Scientist: The target is cell wall mannoprotein 1 from Colletotrichum.

Target sequence: MKTYAVLLSFAALAFAQQPKPAPTPVPGDTPACSEAKILAGGIALNILVQQQEVNGLNAVIQSLQAKPPNPQQFQTAKSNLLSFVSDGIQIRQANQLIAPSGNGATQGLAVVANAQLGELQKVAGLTGNPQQDMPVTQSLMSDFNGGIKKNMENQQAVSEPPRSEDSLTMTRR

Starting minibinder: MTEEDKIKLKGLKSLVKSFVKVKYKITGNKEITEEEYKEFREFLEHFEKLPFVKEGLKFMDKFFDEEFDEYIDSV

Predicted starting complex, target first:
């Protein structure tokens, strides 16, 4: 199935797909409240990707320990890991765009962004040489687990009450 | 649309694309399970509540990511 066909299913099927009606109006919902709920979902998706980064890193480690050496196994594992790291960056960027002004997760998302730059560089720098790469994989495991913990904190921070006065809230029309 | 609304709509598009892409990568090109469908539907309910999203999502029926971005920039 083509990627854009799946995206089309999401958009089109919001109208046609389910017997459960989509509620519109939502009691007490403001744009900021709805955006916070969407942000929570986006952070959960980032955590899911970070779990796949851990799984992908384990596959890299196994490939570095293969006997005899298997360069194709390493390249496949590295490529898969890079793909998930890239997804995590895209998801975090989307979360930052969605975040309501003053949302409690804003600072934590910036921490994730900075850590992801280091993660990308480390994964891209893996060579397939076990002596060189194994210390990098240990550092990456720490990075990924730390990132999961940080995003779990961000998930909790999303649900903090909004500020009672928001001087920088949107001037929406 | 305000400029902030356009930015948020682009973020929402990116997040929907990422949701689909990630689920596809994990499941290996298999059809969406009942549980994944339910999860995605609940996610959609939240962004469908935003007034500017209905206008943006009409354009996704045209099946092109670049056309969606052009539409958002045009409104």
């Amino acid at each position: 199935m083509k990627t854009y066909a799946v995206l089309l299913s999401f958009a089109a099927l919001a109208f046609a797909q389910q017997p459960k009606p989509a509620p519109t109006p939502v009691p007490g919902d403001t744009p900021a409240c709805s955006e916070a709920k969407i942000l929570a979902g986006g952070i959960a998706l980032n955590i899911l990707v970070q779990q796949q980064e851990v799984n992908g890193l384990n596959a890299v480690i196994q490939s570095l320990q293969a006997k005899p050496p298997n360069p194709q196994q390493f390249q496949t594992a590295k490529s898969n890991l890079l793909s998930f790291v890239s997804d995590g960056i895209q998801i975090r960027q989307a979360n930052q765009l969605i975040a309501p002004s003053g949302n409690g997760a804003t600072q934590g998302l910036a921490v994730v962004a900075n850590a992801q730059l280091g993660e990308l560089q480390k994964v891209a720098g893996l060579t397939g040489n076990p002596q060189q790469d194994m210390p990098v994989t240990q550092s990456l495991m720490s990075d990924f687990n730390g990132g999961i913990k940080k995003n779990m904190e961000n998930q909790q921070a999303v649900s903090e009450p909004p500020r009672s006065e928001d001087s920088l809230t949107m001037t929406r029309r | 649309m305000t400029e902030e609304d356009k930015i948020k709509l682009k973020g929402l598009k990116s997040l929907v694309k990422s949701f689909v892409k990630v689920k596809y990568k994990i499941t290996g090109n298999k059809e969406i399970t009942e549980e994944e469908y339910k999860e995605f539907r609940e996610f959609l309910e939240h962004f469908e509540k935003l007034p500017f999203v209905k206008e943006g999502l009409k354009f996704m029926d045209k099946f092109f990511d670049e056309e969606f971005d052009e539409y958002i920039d045009s409104v």

Colleague: All structures and binding effects here are computed, not measured.

Scientist: If the binder carried L15E, would its binding get stronger?

Colleague: No, it is predicted to weaken greatly. Leu15, in the binder's first helix, rests against target Gly42, Ala94 and Ile98. Glutamate loses Gly42 and the binder shifts, probably because burying a charge in this nonpolar patch is costly.

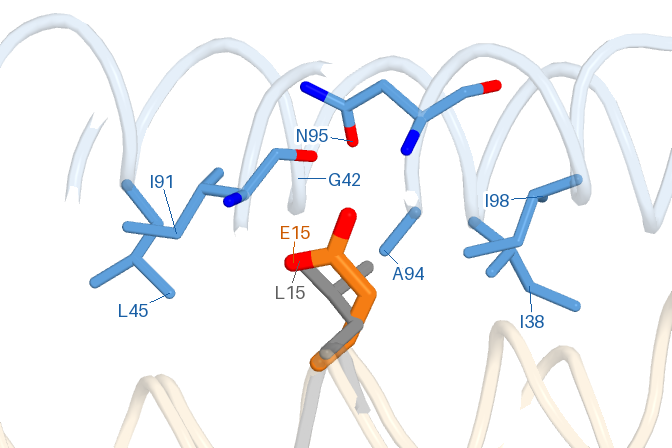
L15E is shown near target Gly42, Ala94 and Ile98, with the old side chain gray, the new one orange and target residues blue. These views use one predicted model apiece and draw its polar contacts as dashes; the description keeps to bonds found in a majority of the models.

Scientist: Tell me plainly whether E45Y helps or harms binding.

Colleague: Neither, really, in the prediction, so the starting design stays. Binder Glu45, in the second helix, has no steady partner, and tyrosine only grazes target Asp29, although the pose moves.

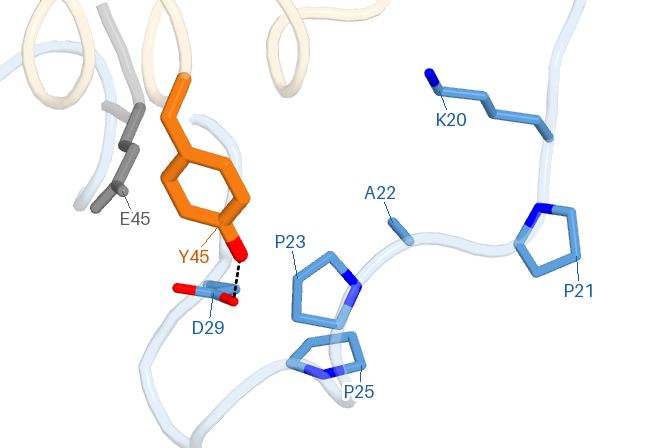
E45Y is shown near target Pro23, Pro25 and Asp29.

Scientist: Do D5A, K8Q and V22G together make a better or a worse binder?

Colleague: A far worse one, as modelled, with no reliable placement on the target. Beforehand, in the first helix, Asp5 has no steady contact, Lys8 forms a salt bridge with target Glu35, and Val22 meets target Leu45, Val49 and Asp87. Losing that charge pair and packing could hurt, as could glycine loosening the helix.

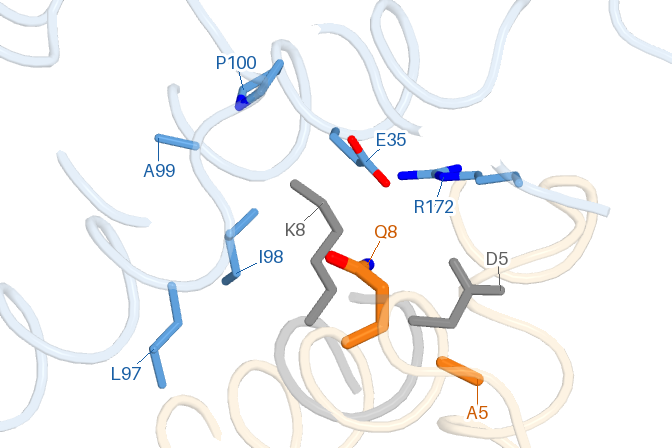
K8Q and D5A are laid onto the earlier pose near target Glu35, Leu97 and Ile98.

Scientist: Consider H46E with F52Y. Does the pair raise, lower or preserve binding?

Colleague: It raises predicted binding, and both mutations enter the running best. Binder Glu46 lies against target Lys37 and Ile38, as histidine does, and may suit the lysine's charge. In the following loop, tyrosine's hydroxyl turns a faint contact with target Glu35 into a hydrogen bond. The pose also shifts, and neither mutation can take the credit alone.

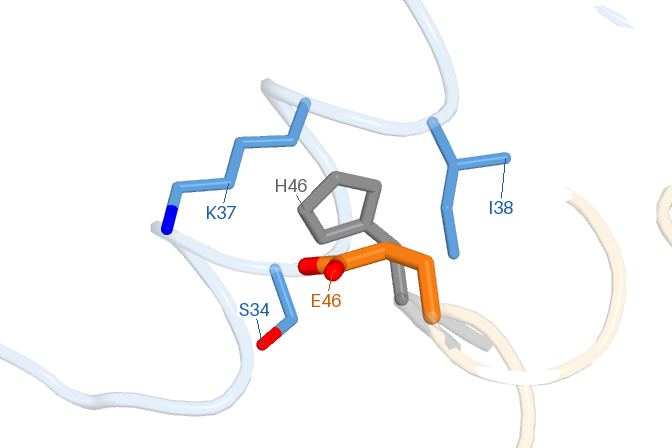
H46E is shown with target Ser34, Lys37 and Ile38.

Scientist: Do K8F and S18Q help or hurt?

Colleague: They hurt predicted binding badly. Binder Phe8 makes nonpolar contacts but gives up lysine's salt bridge to target Glu35 and its hydrogen bonds to the backbone of Ile98 and Ala99. Farther along the helix, Gln18 gains a hydrogen bond to target Gln90, while the binder shifts and its Leu12 leaves target Ile38 and Ile98. The losses seem to outweigh the gains.

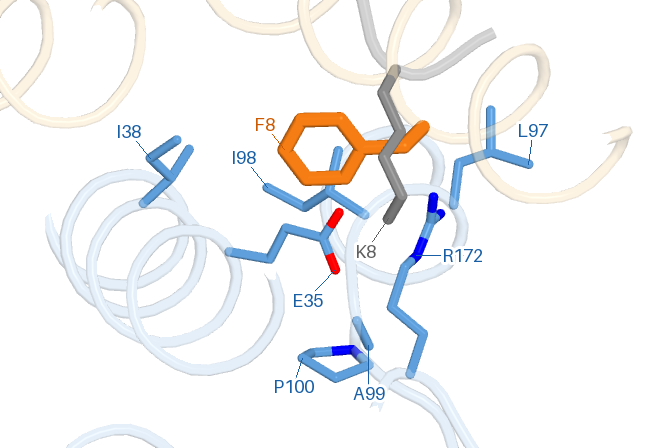
K8F is shown with target Glu35, Ile38 and Ile98.

Scientist: How does a variant with K8L and F19N fare against the running best?

Colleague: It fares far worse computationally, and its bound position is uncertain. Leucine cannot make the polar bonds of binder Lys8, and asparagine replaces a first-helix ring that rests on target Leu45. Either loss could be responsible.

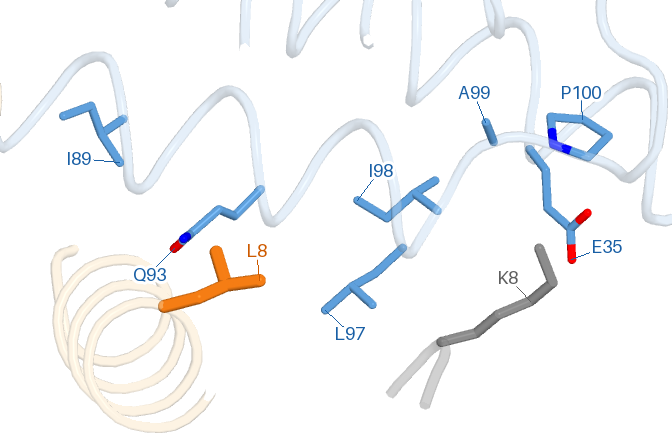
K8L is laid onto the earlier pose near target Glu35, Ile98 and Ala99.

Scientist: If the binder carried S18M and V20I, would binding get stronger?

Colleague: No, it is expected to stay about the same, so neither is kept. Binder Met18 reaches beyond target Ile91 to Asp87 and Gln90, while binder position 20 trades target Tyr4 for Leu8. The extra contact brings no evident benefit.

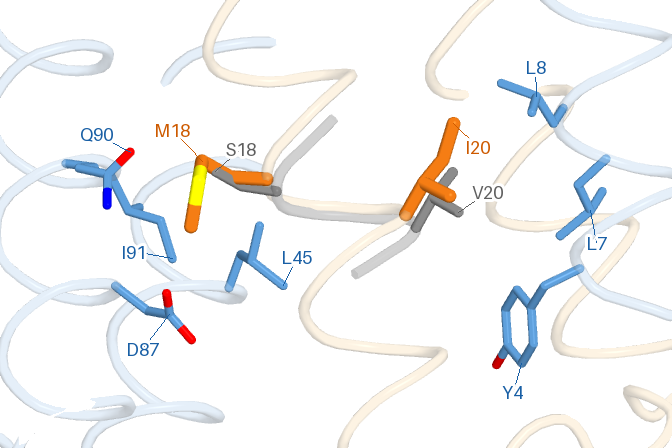
S18M and V20I are shown with target Tyr4, Leu8, Gln90 and Ile91.

Scientist: Tell me plainly whether I32V helps or harms.

Colleague: Neither, by prediction, and it is set aside. Shortening this binder loop residue exchanges target Lys2 and Leu7 for Thr3, which also gains a hydrogen bond with the backbone of binder Lys30. It looks like an even trade.

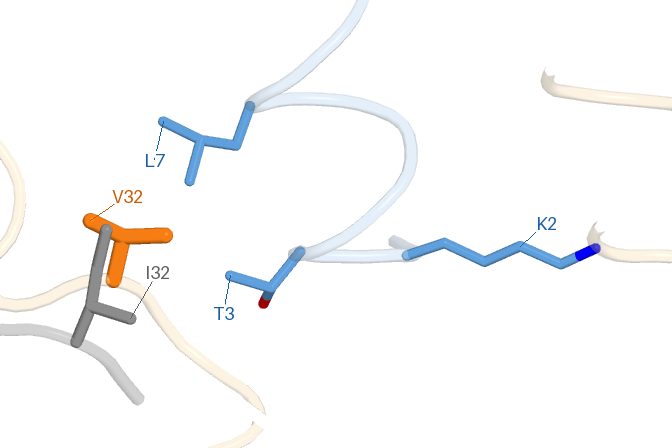
I32V is shown with target Lys2, Thr3 and Leu7.

Scientist: Could you assess whether E48Q makes a better or a worse binder?

Colleague: Neither; modelled binding stays comparable, and the running best stands. Glu48, in the binder's second helix, skims target Ala14 and Phe15. Glutamine hydrogen-bonds to the Ala14 backbone and leans on Phe15, so the contacts don't explain the lack of gain.

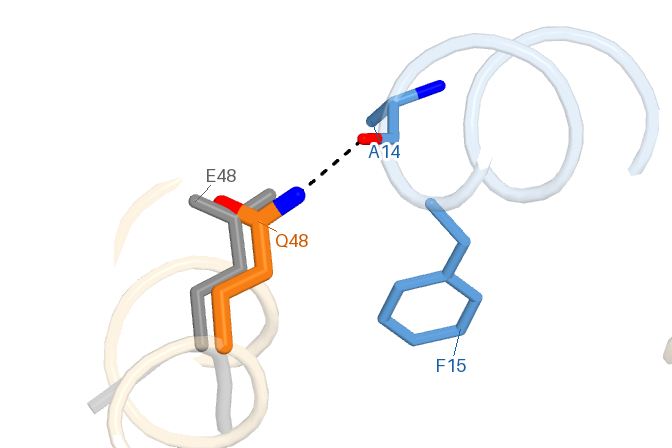
E48Q is shown with target Ala14 and Phe15.

Scientist: Consider K8R, K30Y and Y52E. Does this step raise, lower or preserve binding?

Colleague: It lowers predicted binding sharply. Binder Glu52 puts a negative charge beside target Glu35 in place of a hydrogen bond, so repulsion is a plausible cause. But binder Arg8, while keeping the salt bridge, loses the bond to target Ala99, and the pose moves. Binder loop position 30 makes only marginal contact either way.

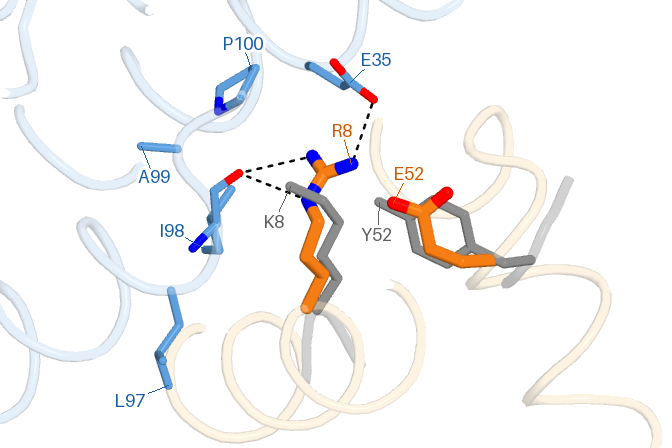
K8R and Y52E are shown with target Glu35, Ile98 and Ala99.

Scientist: Does F64H help or hurt?

Colleague: Neither, as computed. Phe64, in the binder's third helix, sits against target Ala12, whereas histidine just brushes target Ser9. The Ala12 contact appears dispensable.

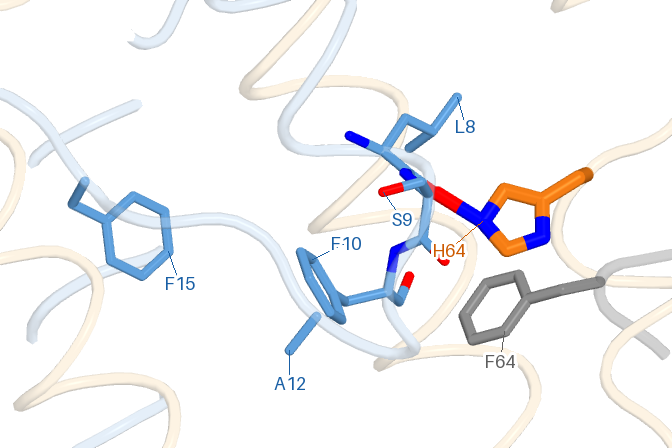
F64H is shown with target Ser9, Ala12 and Phe15.

Scientist: How does F64Y compare with the running best?

Colleague: It is predicted to fare about equally, so binder Phe64 stays. Tyrosine hardly reaches target Ala12, again suggesting that this position tolerates more polar rings.

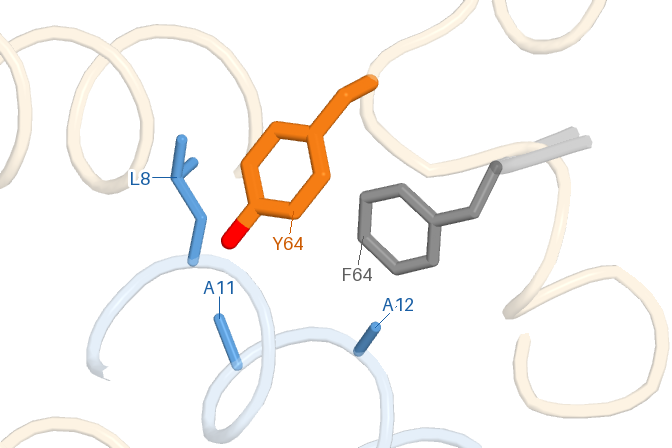
F64Y is shown near target Leu8 and Ala12, with the old binder laid onto the new pose.

Scientist: If the binder carried K25S, Y37W and Y52F, would binding get stronger?

Colleague: No, modelled binding weakens greatly. Lys25, late in the binder's first helix, hydrogen-bonds to target Ser83, lies along Phe84 and pairs with Asp87; the short serine loses all of this. Binder Phe52 lacks the hydroxyl that bonds to target Glu35, and Trp37 in the second helix keeps target Phe10 but loses Lys2. The lost polar bonds probably matter, though their shares are unclear.

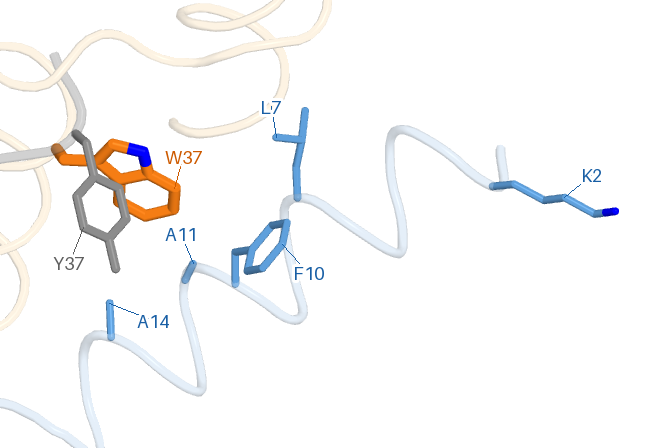
Y37W is shown with target Lys2, Leu7 and Phe10.

Scientist: Tell me plainly whether L12M helps or harms.

Colleague: It helps predicted binding and joins the running best. Leu12, in the binder's first helix, touches target Ile38 and Ile98, while methionine touches only Ile38, and some packing elsewhere disappears. The contacts don't explain the gain, though a flexible nonpolar chain may fit here more comfortably.

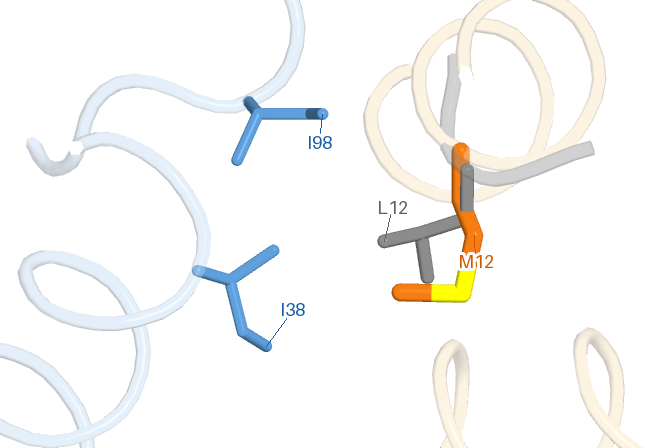
L12M is shown near target Ile38 and Ile98, with the old binder laid onto the new pose.

Scientist: Would F43L with V75L make this a better or a worse binder?

Colleague: A worse binder, by prediction. Leu43 in the second helix actually meets target Ile38 more fully than phenylalanine does, and the binder's terminal residue 75 has no steady partner in either form. These contacts leave the decline unexplained.

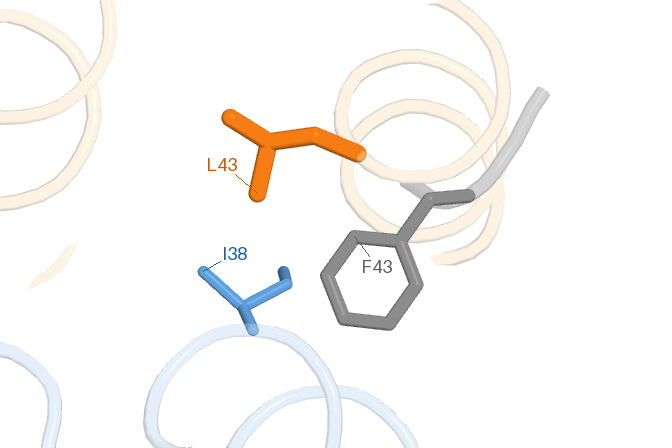
F43L is shown beside target Ile38, with the old binder laid onto the new pose.

Scientist: Consider Y37Q and D69E. Do they raise, lower or preserve binding?

Colleague: They lower computed binding. Neither position, in the binder's second and third helices respectively, holds a steady target contact before or after. An effect on the binder's own fold is possible, but that is a guess.

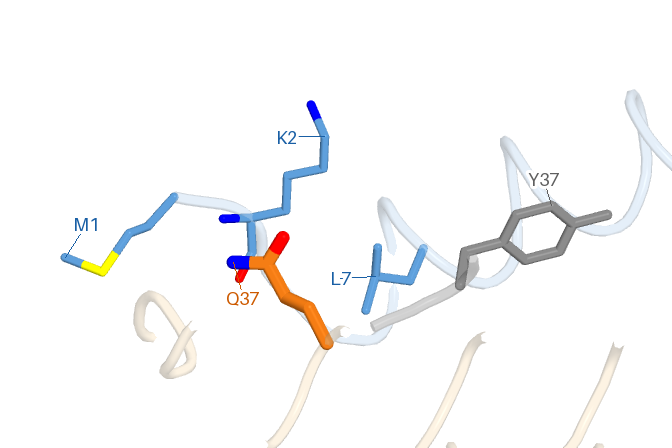
Y37Q is shown near target Met1, Lys2 and Leu7, with the old binder laid onto the new pose.

Scientist: Do K10E, S18N and I32L help or hurt?

Colleague: They help, in the prediction, and all are carried forward. In the first helix, Glu10 has less contact with target Leu97 than lysine does, and Asn18 keeps serine's contact with target Ile91. Binder loop position 32, unengaged in the running best, now meets target Tyr4, as does binder Val20. Better packing on the target's N-terminal helix may contribute, but no mutation is isolated.

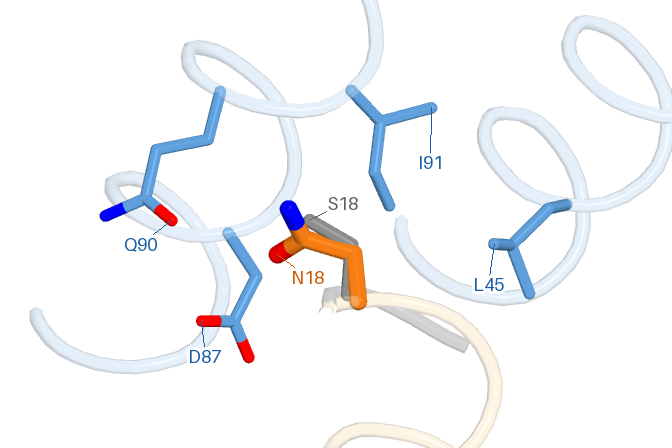
S18N is shown near target Gln90 and Ile91, with the old binder laid onto the new pose.

Scientist: How does a variant with M12L and E46H fare against the running best?

Colleague: It is predicted to fare worse. In the running best, Met12 touches target Ile38 and Ile98, while Glu46 hydrogen-bonds to target Ser34 and forms a salt bridge with Lys37. After the reversions the binder shifts, its Leu12 only grazes Ile98, and its His46 lies against target Pro25. This fits the earlier gains, without separating the two positions.

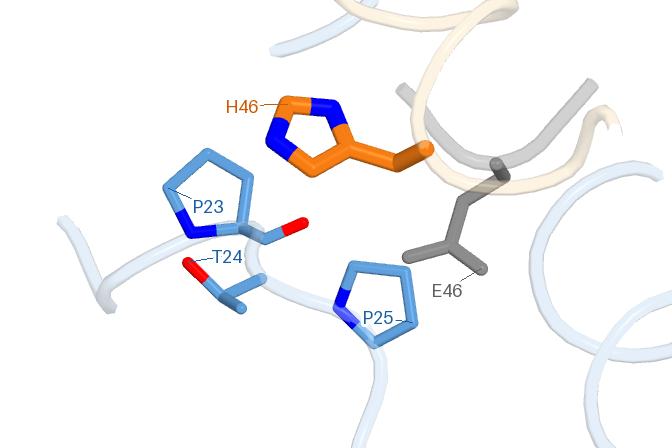
E46H is shown near target Pro23, Thr24 and Pro25, with the old binder laid onto the new pose.

Scientist: Which design is best overall?

Colleague: The one carrying K10E, L12M, S18N, I32L, H46E and F52Y. It is predicted to bind far better than the start, and its interface is modelled with confidence.

Final sequence: MTEEDKIKLEGMKSLVKNFVKVKYKITGNKELTEEEYKEFREFLEEFEKLPYVKEGLKFMDKFFDEEFDEYIDSV

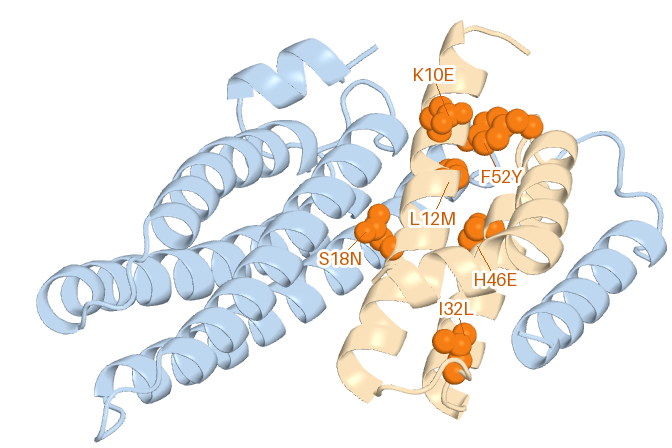
The whole final complex shows the target in pale blue and the binder in pale orange, with side chains that differ from the start as orange spheres.

Scientist: What does this target want from a binder?

Colleague: The predictions favor a first helix with a nonpolar face: binder Met12 against target Ile38 and Ile98, Leu15 against Gly42 and Ile98, and Phe19 and Val22 against Leu45. Lysines flank that face, with binder Lys8 reaching target Glu35 and nearby backbone, and Lys25 reaching target Ser83 and Asp87.

They also favor an acidic residue at binder position 46 beside target Lys37, a hydrogen-bonding tyrosine at 52 beside target Glu35, and perhaps leucine at 32 against target Tyr4. Of these preferences, only those at 12 and 15 rest on single mutations; the others are inferred from combinations. Binder positions 45, 48 and 64 tolerate the replacements tried.

The predictions argue against burying a charge at 15, placing an acid beside target Glu35, shrinking the nonpolar face or replacing its flanking lysines. Added contacts alone do not reliably improve predicted binding.